The target is an IrrE N-terminal-like domain-containing protein from bacteria.

Target sequence: MDLSKIIQETEKLGLIILFSIPDSYEEKGRLVPIRNRFIIIVNIELDDDEKIQVILHERAHFKSLDTENILSHVPTYQHRIENEAEKDRIRDFMSLIAHDYPIDDDFNYIKFMEKACIPSRYESFVKETAQDFYLGNEENEK

Starting antibody Fv, numbered sequentially along each chain: VH: EVKLVESGGDLVKPGGSLKLSCAASGFDISDSYMSWVRQTPDKRLEWVATISDDGSDTYYPDSVKGRFTISRDNAKNTLYLQIDSLKSEDTAIYFCARTAIMSFLEYWGQGTSVTVSS VL: DIVMTQSPATLSVTPGDRVSLSCRASQTISRDLHWYQQKSHESPRLLIKFASSRQSGIPSRFSGSGSGSDFTLSINSVEPEDVGVYYCQNEHSGRITFGGGTKLEIK

This is the structural model for those sequences.
């Protein structure tokens, strides 16, 4: 969980990261198209862990075919796009952890969801993702 | 090889207290979540407590919350269950178990018998 | 809380039979379903984790299937040593629940 590494990786994708106070006080960050580039605006007052989560969340929007879709202006499609971006953020964060520290017997999905600011409606998805990493580690150790 | 050995089960009166122990060998309990599960005379399995690897988090069903206290001494490689205000429905065989990824009970001990009777 | 319902309560079979034990959750639980075997005078033993992943050391005649709310433990050729009680188990929001068990007997 290294903010400077995540910034470097994200900038290599051609994204610009700007730390600022968003238009809404409750808004943590957003992906904004400006000219021929995309900018992730991250709330400067967030701690480093939350900044990482915002960057991964907005980066998932950029990678998704759904963020290039003009239908993103329709509220129903906006809700679906946000849901998929959140799942991608969860998967990316768990992959980042699993790369250096395998998801093993002592993994606590409740604490993970609290630290990652993941709504409780994603409990089943987090558990399934953790199960996949856990079972993958078990196979490799054999 | 992983072994879990429970002890401390006894015949006790309602309202009494009892402390169960679970000695682990073949692994370091400091690396694992641990749980207590009881089996009542009708053979039903009933989870009663889980504790995190460093002891900072504990989980209980409502049926025992406030009466049961799970604890661990990682230096002694030992898990404990303090049972207070004992009731007849607490009569059971108590197993300790190593819990993996908060989900399943990978290894179980032999069990220790608690009987609550006047 | 999630209620785990097992059926049948008792299953009487002949060695070599293929058998299936059912476990139903009161709500969808994805793959968070685990199976245990308890032989007479023994503690439970983990057979299957995450609905279908066989635990190391468990004979290949045991298999698990299902996702969502309906799950099955299958034994493709029952052996006399398989006599015992089989339990399913779920964890949800830190709370662990077991099914009522299915007793497997030899005729």
């Amino acid at each position: 969980m290294d903010l400077s590494k995540i910034i470097q990786e994200t900038e290599k994708l051609g994204l610009i990261i700007l730390f600022s106070i968003p238009d809404s006080y409750e808004e943590k960050g957003r992906l904004v198209p400006i000219r021929n580039r995309f900018i992730i605006i991250v709330n400067i007052e967030l701690d480093d862990d939350e900044k990482i989560q915002v960057i991964l969340h907005e980066r998932a929007h950029f990678k998704s075919l759904d963020t290039e879709n003009i239908l993103s202006h329709v509220p129903t499609y906006q809700h679906r796009i946000e849901n998929e971006a959140e799942k991608d953020r969860i998967r990316d964060f768990m992959s980042l952890i699993a790369h250096d520290y395998p998801i093993d017997d002592d993994f606590n999905y409740i604490k993970f969801m609290e630290k990652a600011c993941i709504p409780s409606r994603y409990e089943s998805f987090v558990k399934e993702t953790a199960q996949d990493f856990y079972l993958g580690n078990e196979e490799n150790e054999k | 090889e992983v072994k879990l050995v429970e002890s401390g089960g006894d015949l006790v009166k309602p309202g009494g207290s009892l402390k169960l122990s679970c000695a682990a060998s073949g692994f370091d309990i400091s690396d694992s979540y641990m749980s207590w599960v009881r089996q009542t005379p009708d053979k039903r399995l009933e989870w009663v407590a889980t504790i995190s690897d460093d002891g900072s988090d504990t989980y209980y069903p409502d049926s025992v919350k406030g009466r049961f206290t799970i604890s661990r001494d990682n230096a002694k490689n030992t898990l404990y269950l303090q049972i207070d205000s004992l009731k007849s429905e607490d009569t059971a065989i108590y197993f300790c178990a190593r819990t993996a990824i908060m989900s399943f009970l990978e290894y179980w001990g032999q069990g220790t018998s608690v009987t609550v009777s006047s | 809380d999630i209620v785990m319902t097992q059926s049948p309560a008792t299953l009487s079979v002949t060695p070599g039979d293929r058998v299936s034990l059912s476990c139903r959750a009161s709500q969808t639980i994805s793959r968070d379903l685990h199976w245990y075997q308890q032989k007479s005078h023994e503690s439970p033993r983990l057979l299957i984790k995450f609905a279908s992943s066989r635990q190391s050391g468990i004979p290949s005649r045991f298999s698990g299937s299902g996702s969502g709310s309906d799950f099955t433990l299958s034994i493709n050729s029952v052996e006399p040593e398989d006599v015992g009680v089989y339990y399913c188990q779920n964890e949800h929001s830190g709370r662990i629940t077991f099914g009522g068990g299915t007793k497997l007997e030899i005729k």

All structures and binding outcomes described here are computed predictions rather than measurements.

## Step 1: VL G94H

VL G94 in CDR-L3, whose backbone hydrogen-bonds to target Y109, becomes histidine. With this edit, the complex is predicted to form less readily, and the starting design remains the template. H94 rests against target I110 and hydrogen-bonds to E123, but the bond to Y109 disappears and several VH contacts rearrange. Accommodating the ring may shift the whole binder.

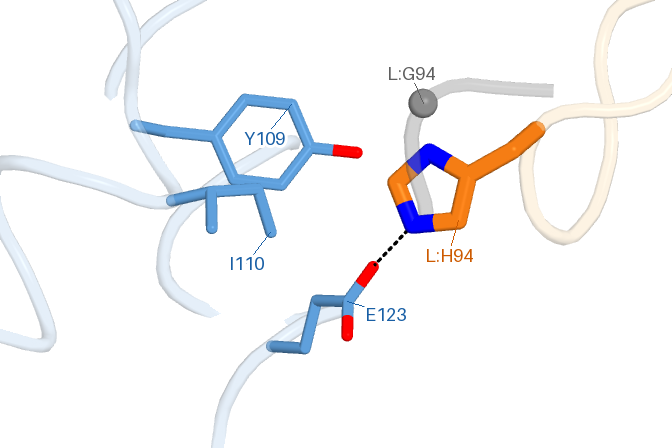
VL G94H near target Y109, I110 and E123, with the old side chain in gray, the new one in orange and target residues in blue. Only one of the repeated predictions is pictured each time, with dashes for its possible hydrogen bonds; the text follows the consensus of the predictions, so the two can differ.

## Step 2: VL G94S

The same glycine, bonded to target Y109, now becomes serine. Incorporating G94S is expected to reduce affinity sharply, and the edit is dropped. No reliable pose emerges. Since both a small and a large side chain fare poorly, the loop may depend on a backbone conformation that glycine adopts most easily.

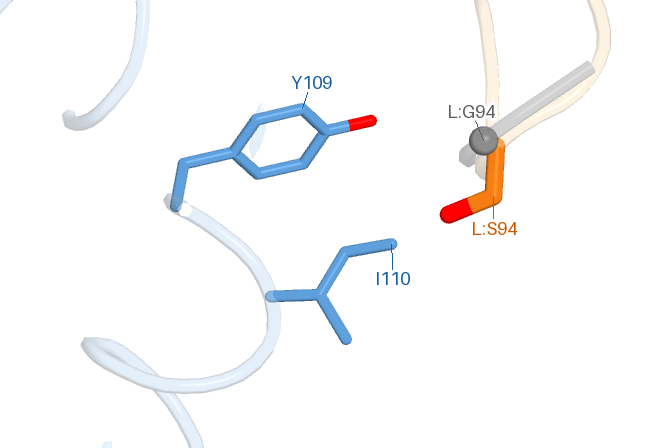
VL G94S laid onto the template's pose, beside target Y109 and I110.

## Step 3: VH I101N

VH I101 packs against target F107, A130 and Y134 and shares a main-chain hydrogen bond with D105. Asparagine at this CDR-H3 position disfavors predicted binding, so the template stands. The variant cannot be placed with confidence, but a polar amide is probably a poor match for this hydrophobic patch.

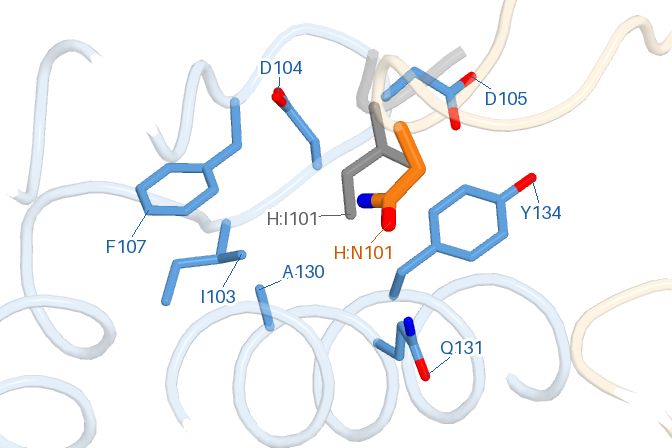
VH I101N among target residues including D105, F107, A130 and Y134.

## Step 4: VL S30N/S93G

VL S30 in CDR-L1 packs against and hydrogen-bonds to target E128, while VL S93 in CDR-L3 bonds to target Y109 and E123. With S30N/S93G, the modelled binder holds the target less avidly, and neither edit is kept. N30 only grazes target S124 and E128, and G93 retains just the backbone bond to Y109. Lost hydrogen bonds may account for the decline, although the two edits cannot be separated.

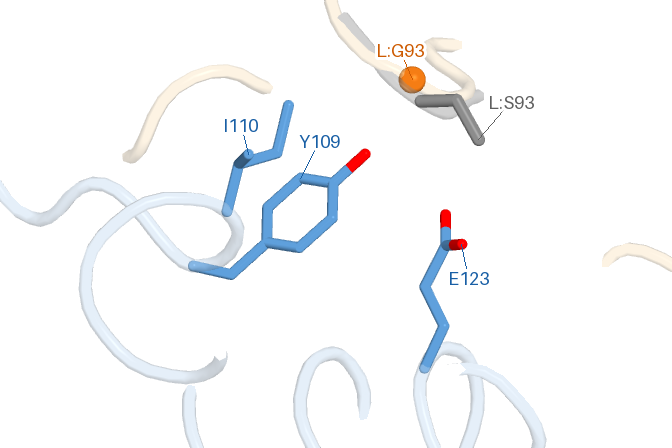
VL S93G with target Y109, I110 and E123.

## Step 5: VL S56Y

Tyrosine replaces VL S56, a CDR-L2 residue with no stable target contact. For this variant, predicted affinity declines steeply, and serine stays. The bound arrangement is uncertain, and the contacts do not explain the loss.

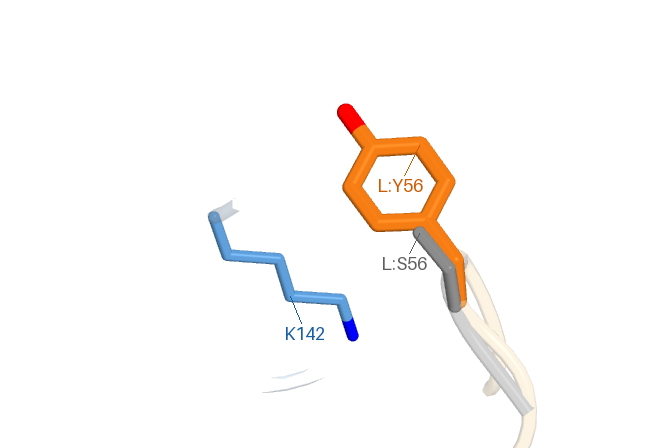
VL S56Y superimposed on the template's pose, with target K142.

## Step 6: VH A100S/VL D32N

VH A100 in CDR-H3 lies against target D105, and VL D32 in CDR-L1 forms a salt bridge with target K127 and a hydrogen bond with Q131. The A100S/D32N mutant is expected to bind far less avidly than the template and is set aside. It yields no dependable pose. Removing the charge that pairs with K127 is a plausible cause, but the added hydroxyl at VH 100 may also contribute.

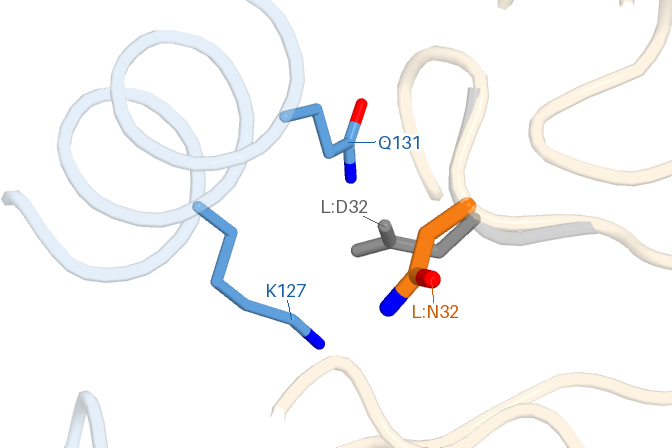
VL D32N laid onto the template's pose, beside target K127 and Q131.

## Step 7: VH I101M

VH I101, seated against target F107, A130 and Y134, becomes methionine. If the binder undergoes this edit, its complex is predicted to form more readily, and the variant becomes the template. M101 preserves that packing and the main-chain bond to target D105, and also reaches I103. Its longer, flexible side chain appears to fill the patch more fully while remaining nonpolar, unlike asparagine.

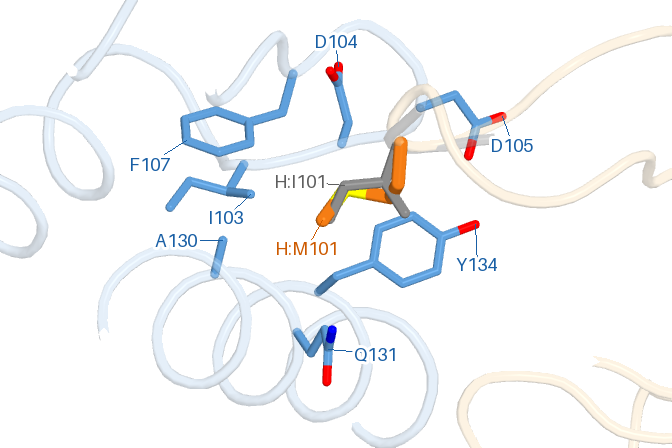
VH I101M among target residues including I103, F107, A130 and Y134.

## Step 8: VH S32A

VH S32 in CDR-H1 only brushes target D106. Incorporating S32A is not expected to alter affinity appreciably, and the template is retained. Alanine makes no lasting contact, which suggests that the hydroxyl contributes little in this template.

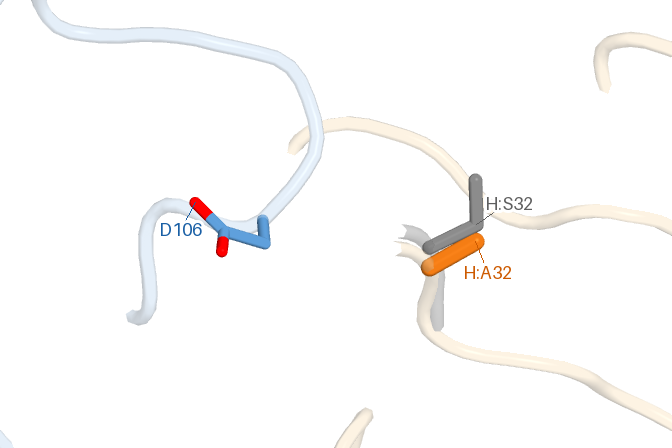
VH S32A beside target D106.

## Step 9: VL D32N

VL D32, the partner of target K127 and Q131, now changes to asparagine alone. This edit disfavors binding in the prediction and is not carried forward. N32 makes only glancing contact with both partners, and neighboring VL R31 loses its hydrogen bonds to target E128 and Q131. Because asparagine closely matches aspartate in size, the negative charge is probably what anchors this part of CDR-L1.

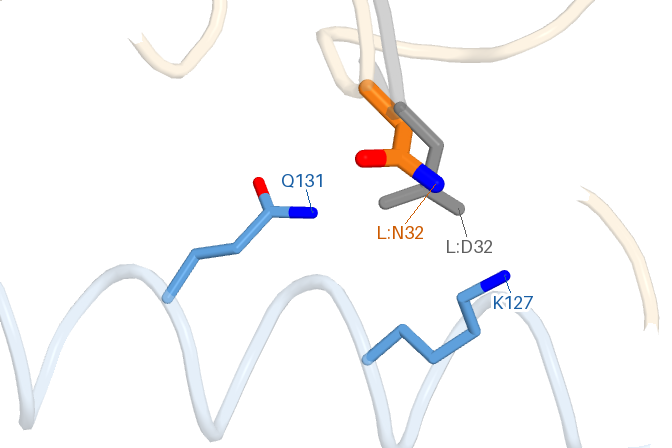
VL D32N with target K127 and Q131.

## Step 10: VH D57H

VH D57 in CDR-H2 forms a salt bridge with target K111. With D57H, the binder is predicted to bind less avidly, so aspartate remains. H57 scarcely reaches the lysine, and a largely neutral imidazole presumably cannot replace the lost charge pair.

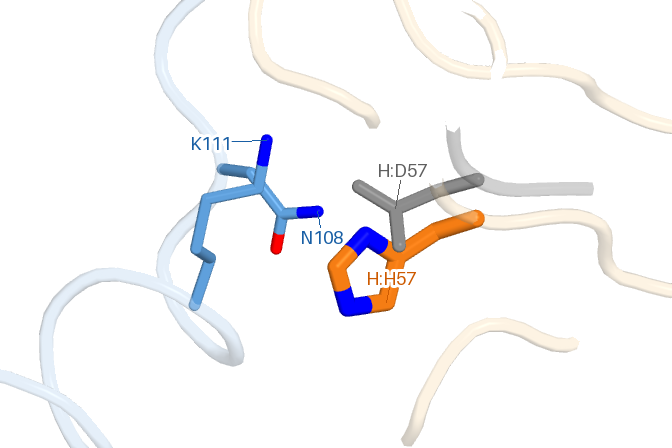
VH D57H near target N108 and K111.

## Step 11: VH E106S/VL R31N

VH E106 in CDR-H3 sits near the similarly charged target D105. VL R31 in CDR-L1 forms a salt bridge with target D132 and hydrogen-bonds to Q131 and the E128 backbone. For the E106S/R31N variant, computed affinity holds about steady, leaving the template unchanged. S106 has no persistent contact, and N31 merely skims target E128 and Q131. Relief of repulsion may offset the loss of the arginine's bonds, or both effects may be small.

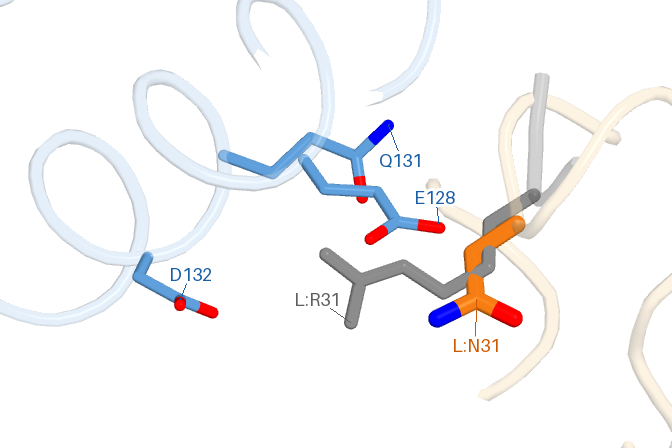
VL R31N with target E128, Q131 and D132.

## Step 12: VH S56D

VH S56 in CDR-H2 has no regular partner on the target. The S56D mutant is expected to bind much as the template does and is not adopted. Aspartate finds no partner either, so its charge probably lies too far away to matter.

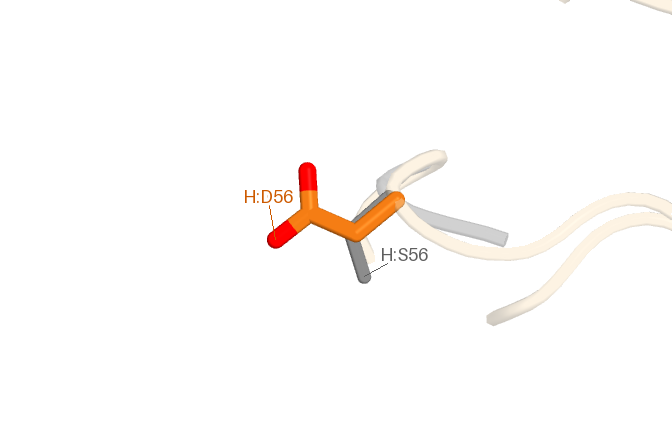
VH S56D, with no target residue near enough to be drawn.

## Step 13: VL S53N

VL S53 in CDR-L2 rests against target L135. If the binder undergoes S53N, the complex is predicted to form about as readily, and the template stays. Asparagine makes the same contact, suggesting that either small polar residue is adequate here.

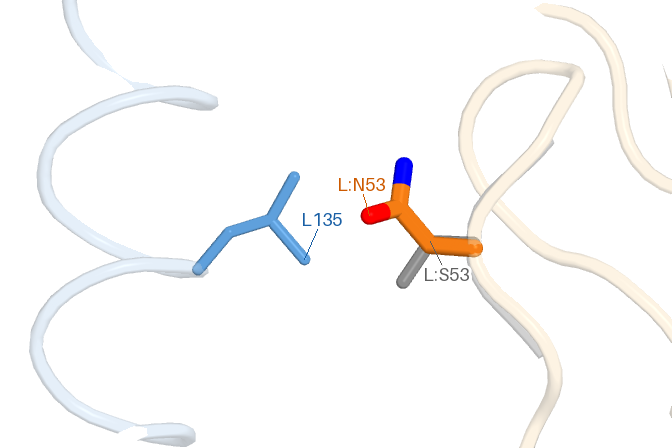
VL S53N beside target L135.

## Step 14: VH M102L

VH M102 in CDR-H3 lies across target N108, Y109 and I110. Incorporating M102L is predicted to boost affinity, and the edit joins VH I101M in the template. L102 packs against target Y109 and I110, while VH D57 gains packing with target K111. Branched and less flexible than methionine, leucine may cover this hydrophobic surface at a lower cost in conformational freedom.

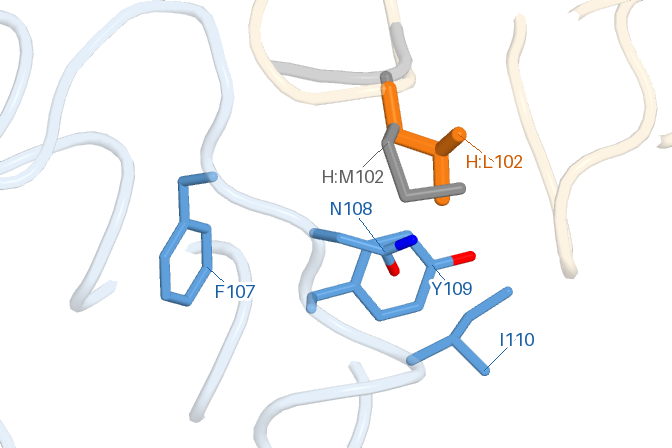
VH M102L with target F107, N108, Y109 and I110.

## Step 15: VL G94H

Histidine again replaces VL G94, which in the current template only lightly contacts target Y109 and I110. The edit disfavors modelled binding and is discarded. H94 just brushes I110, and VH contacts around target D106 and K111 shift. As before, the ring seems to displace the binder without adequate compensation.

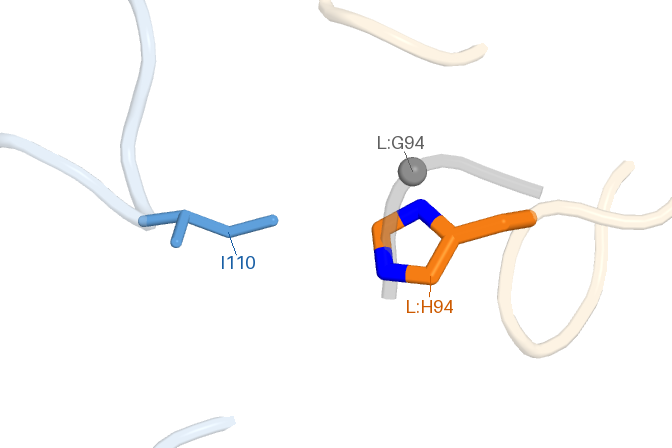
VL G94H beside target I110.

## Step 16: VH E106K/VL A51I

VH E106 still faces the like charge of target D105, whereas VL A51 in CDR-L2 makes no stable contact. With E106K/A51I, the binder is expected to bind more avidly, and both edits enter the template. K106 packs against D105 and forms a salt bridge with it, while I51 does not engage the target. Elsewhere, VH S32 gains a hydrogen bond to target D106, and VH D54 pairs with target K111. Turning repulsion into attraction is a plausible explanation, but neither edit is tested alone, and I51 could act indirectly.

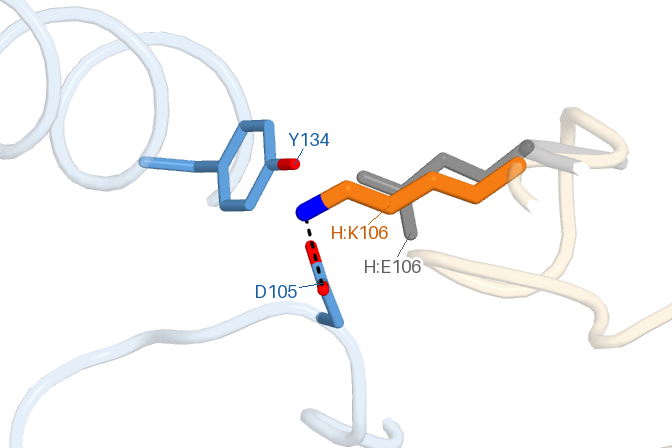
VH E106K with target D105 and Y134.

## The resulting design and the target's preferences

The best design carries VH I101M/M102L/E106K and VL A51I. It is predicted to bind far better than the starting Fv, with moderate confidence in the modelled interface.

Final sequence: VH: EVKLVESGGDLVKPGGSLKLSCAASGFDISDSYMSWVRQTPDKRLEWVATISDDGSDTYYPDSVKGRFTISRDNAKNTLYLQIDSLKSEDTAIYFCARTAMLSFLKYWGQGTSVTVSS VL: DIVMTQSPATLSVTPGDRVSLSCRASQTISRDLHWYQQKSHESPRLLIKFISSRQSGIPSRFSGSGSGSDFTLSINSVEPEDVGVYYCQNEHSGRITFGGGTKLEIK

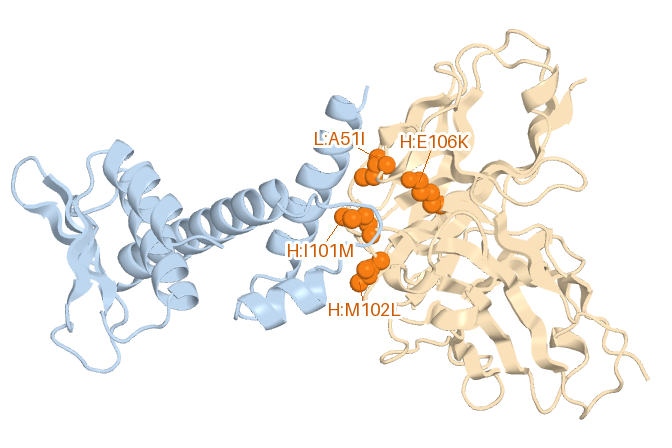
The final complex, with the target in pale blue, the binder in pale orange and side chains that differ from the start as orange spheres.

The predictions favor a hydrophobic center built on CDR-H3. VH 101 is best served by a long nonpolar side chain against target I103, A130 and Y134, with its backbone bonded to D105, and VH 102 by leucine against target Y109 and I110. The aromatic VH F104 and VL F50, although never varied, add packing around target Y134.

Around this center, the predictions favor complementary charge: an acid at VL 32 for target K127, CDR-H2 acids near target K111, and probably lysine at VH 106 for target D105. VH 32, VH 56 and VL 53 tolerate the edits tried, without predicted gain. The changes to avoid are a polar amide at VH 101, loss of the acid at VL 32 or VH 57, tyrosine at VL 56, and replacement of the glycine at VL 94.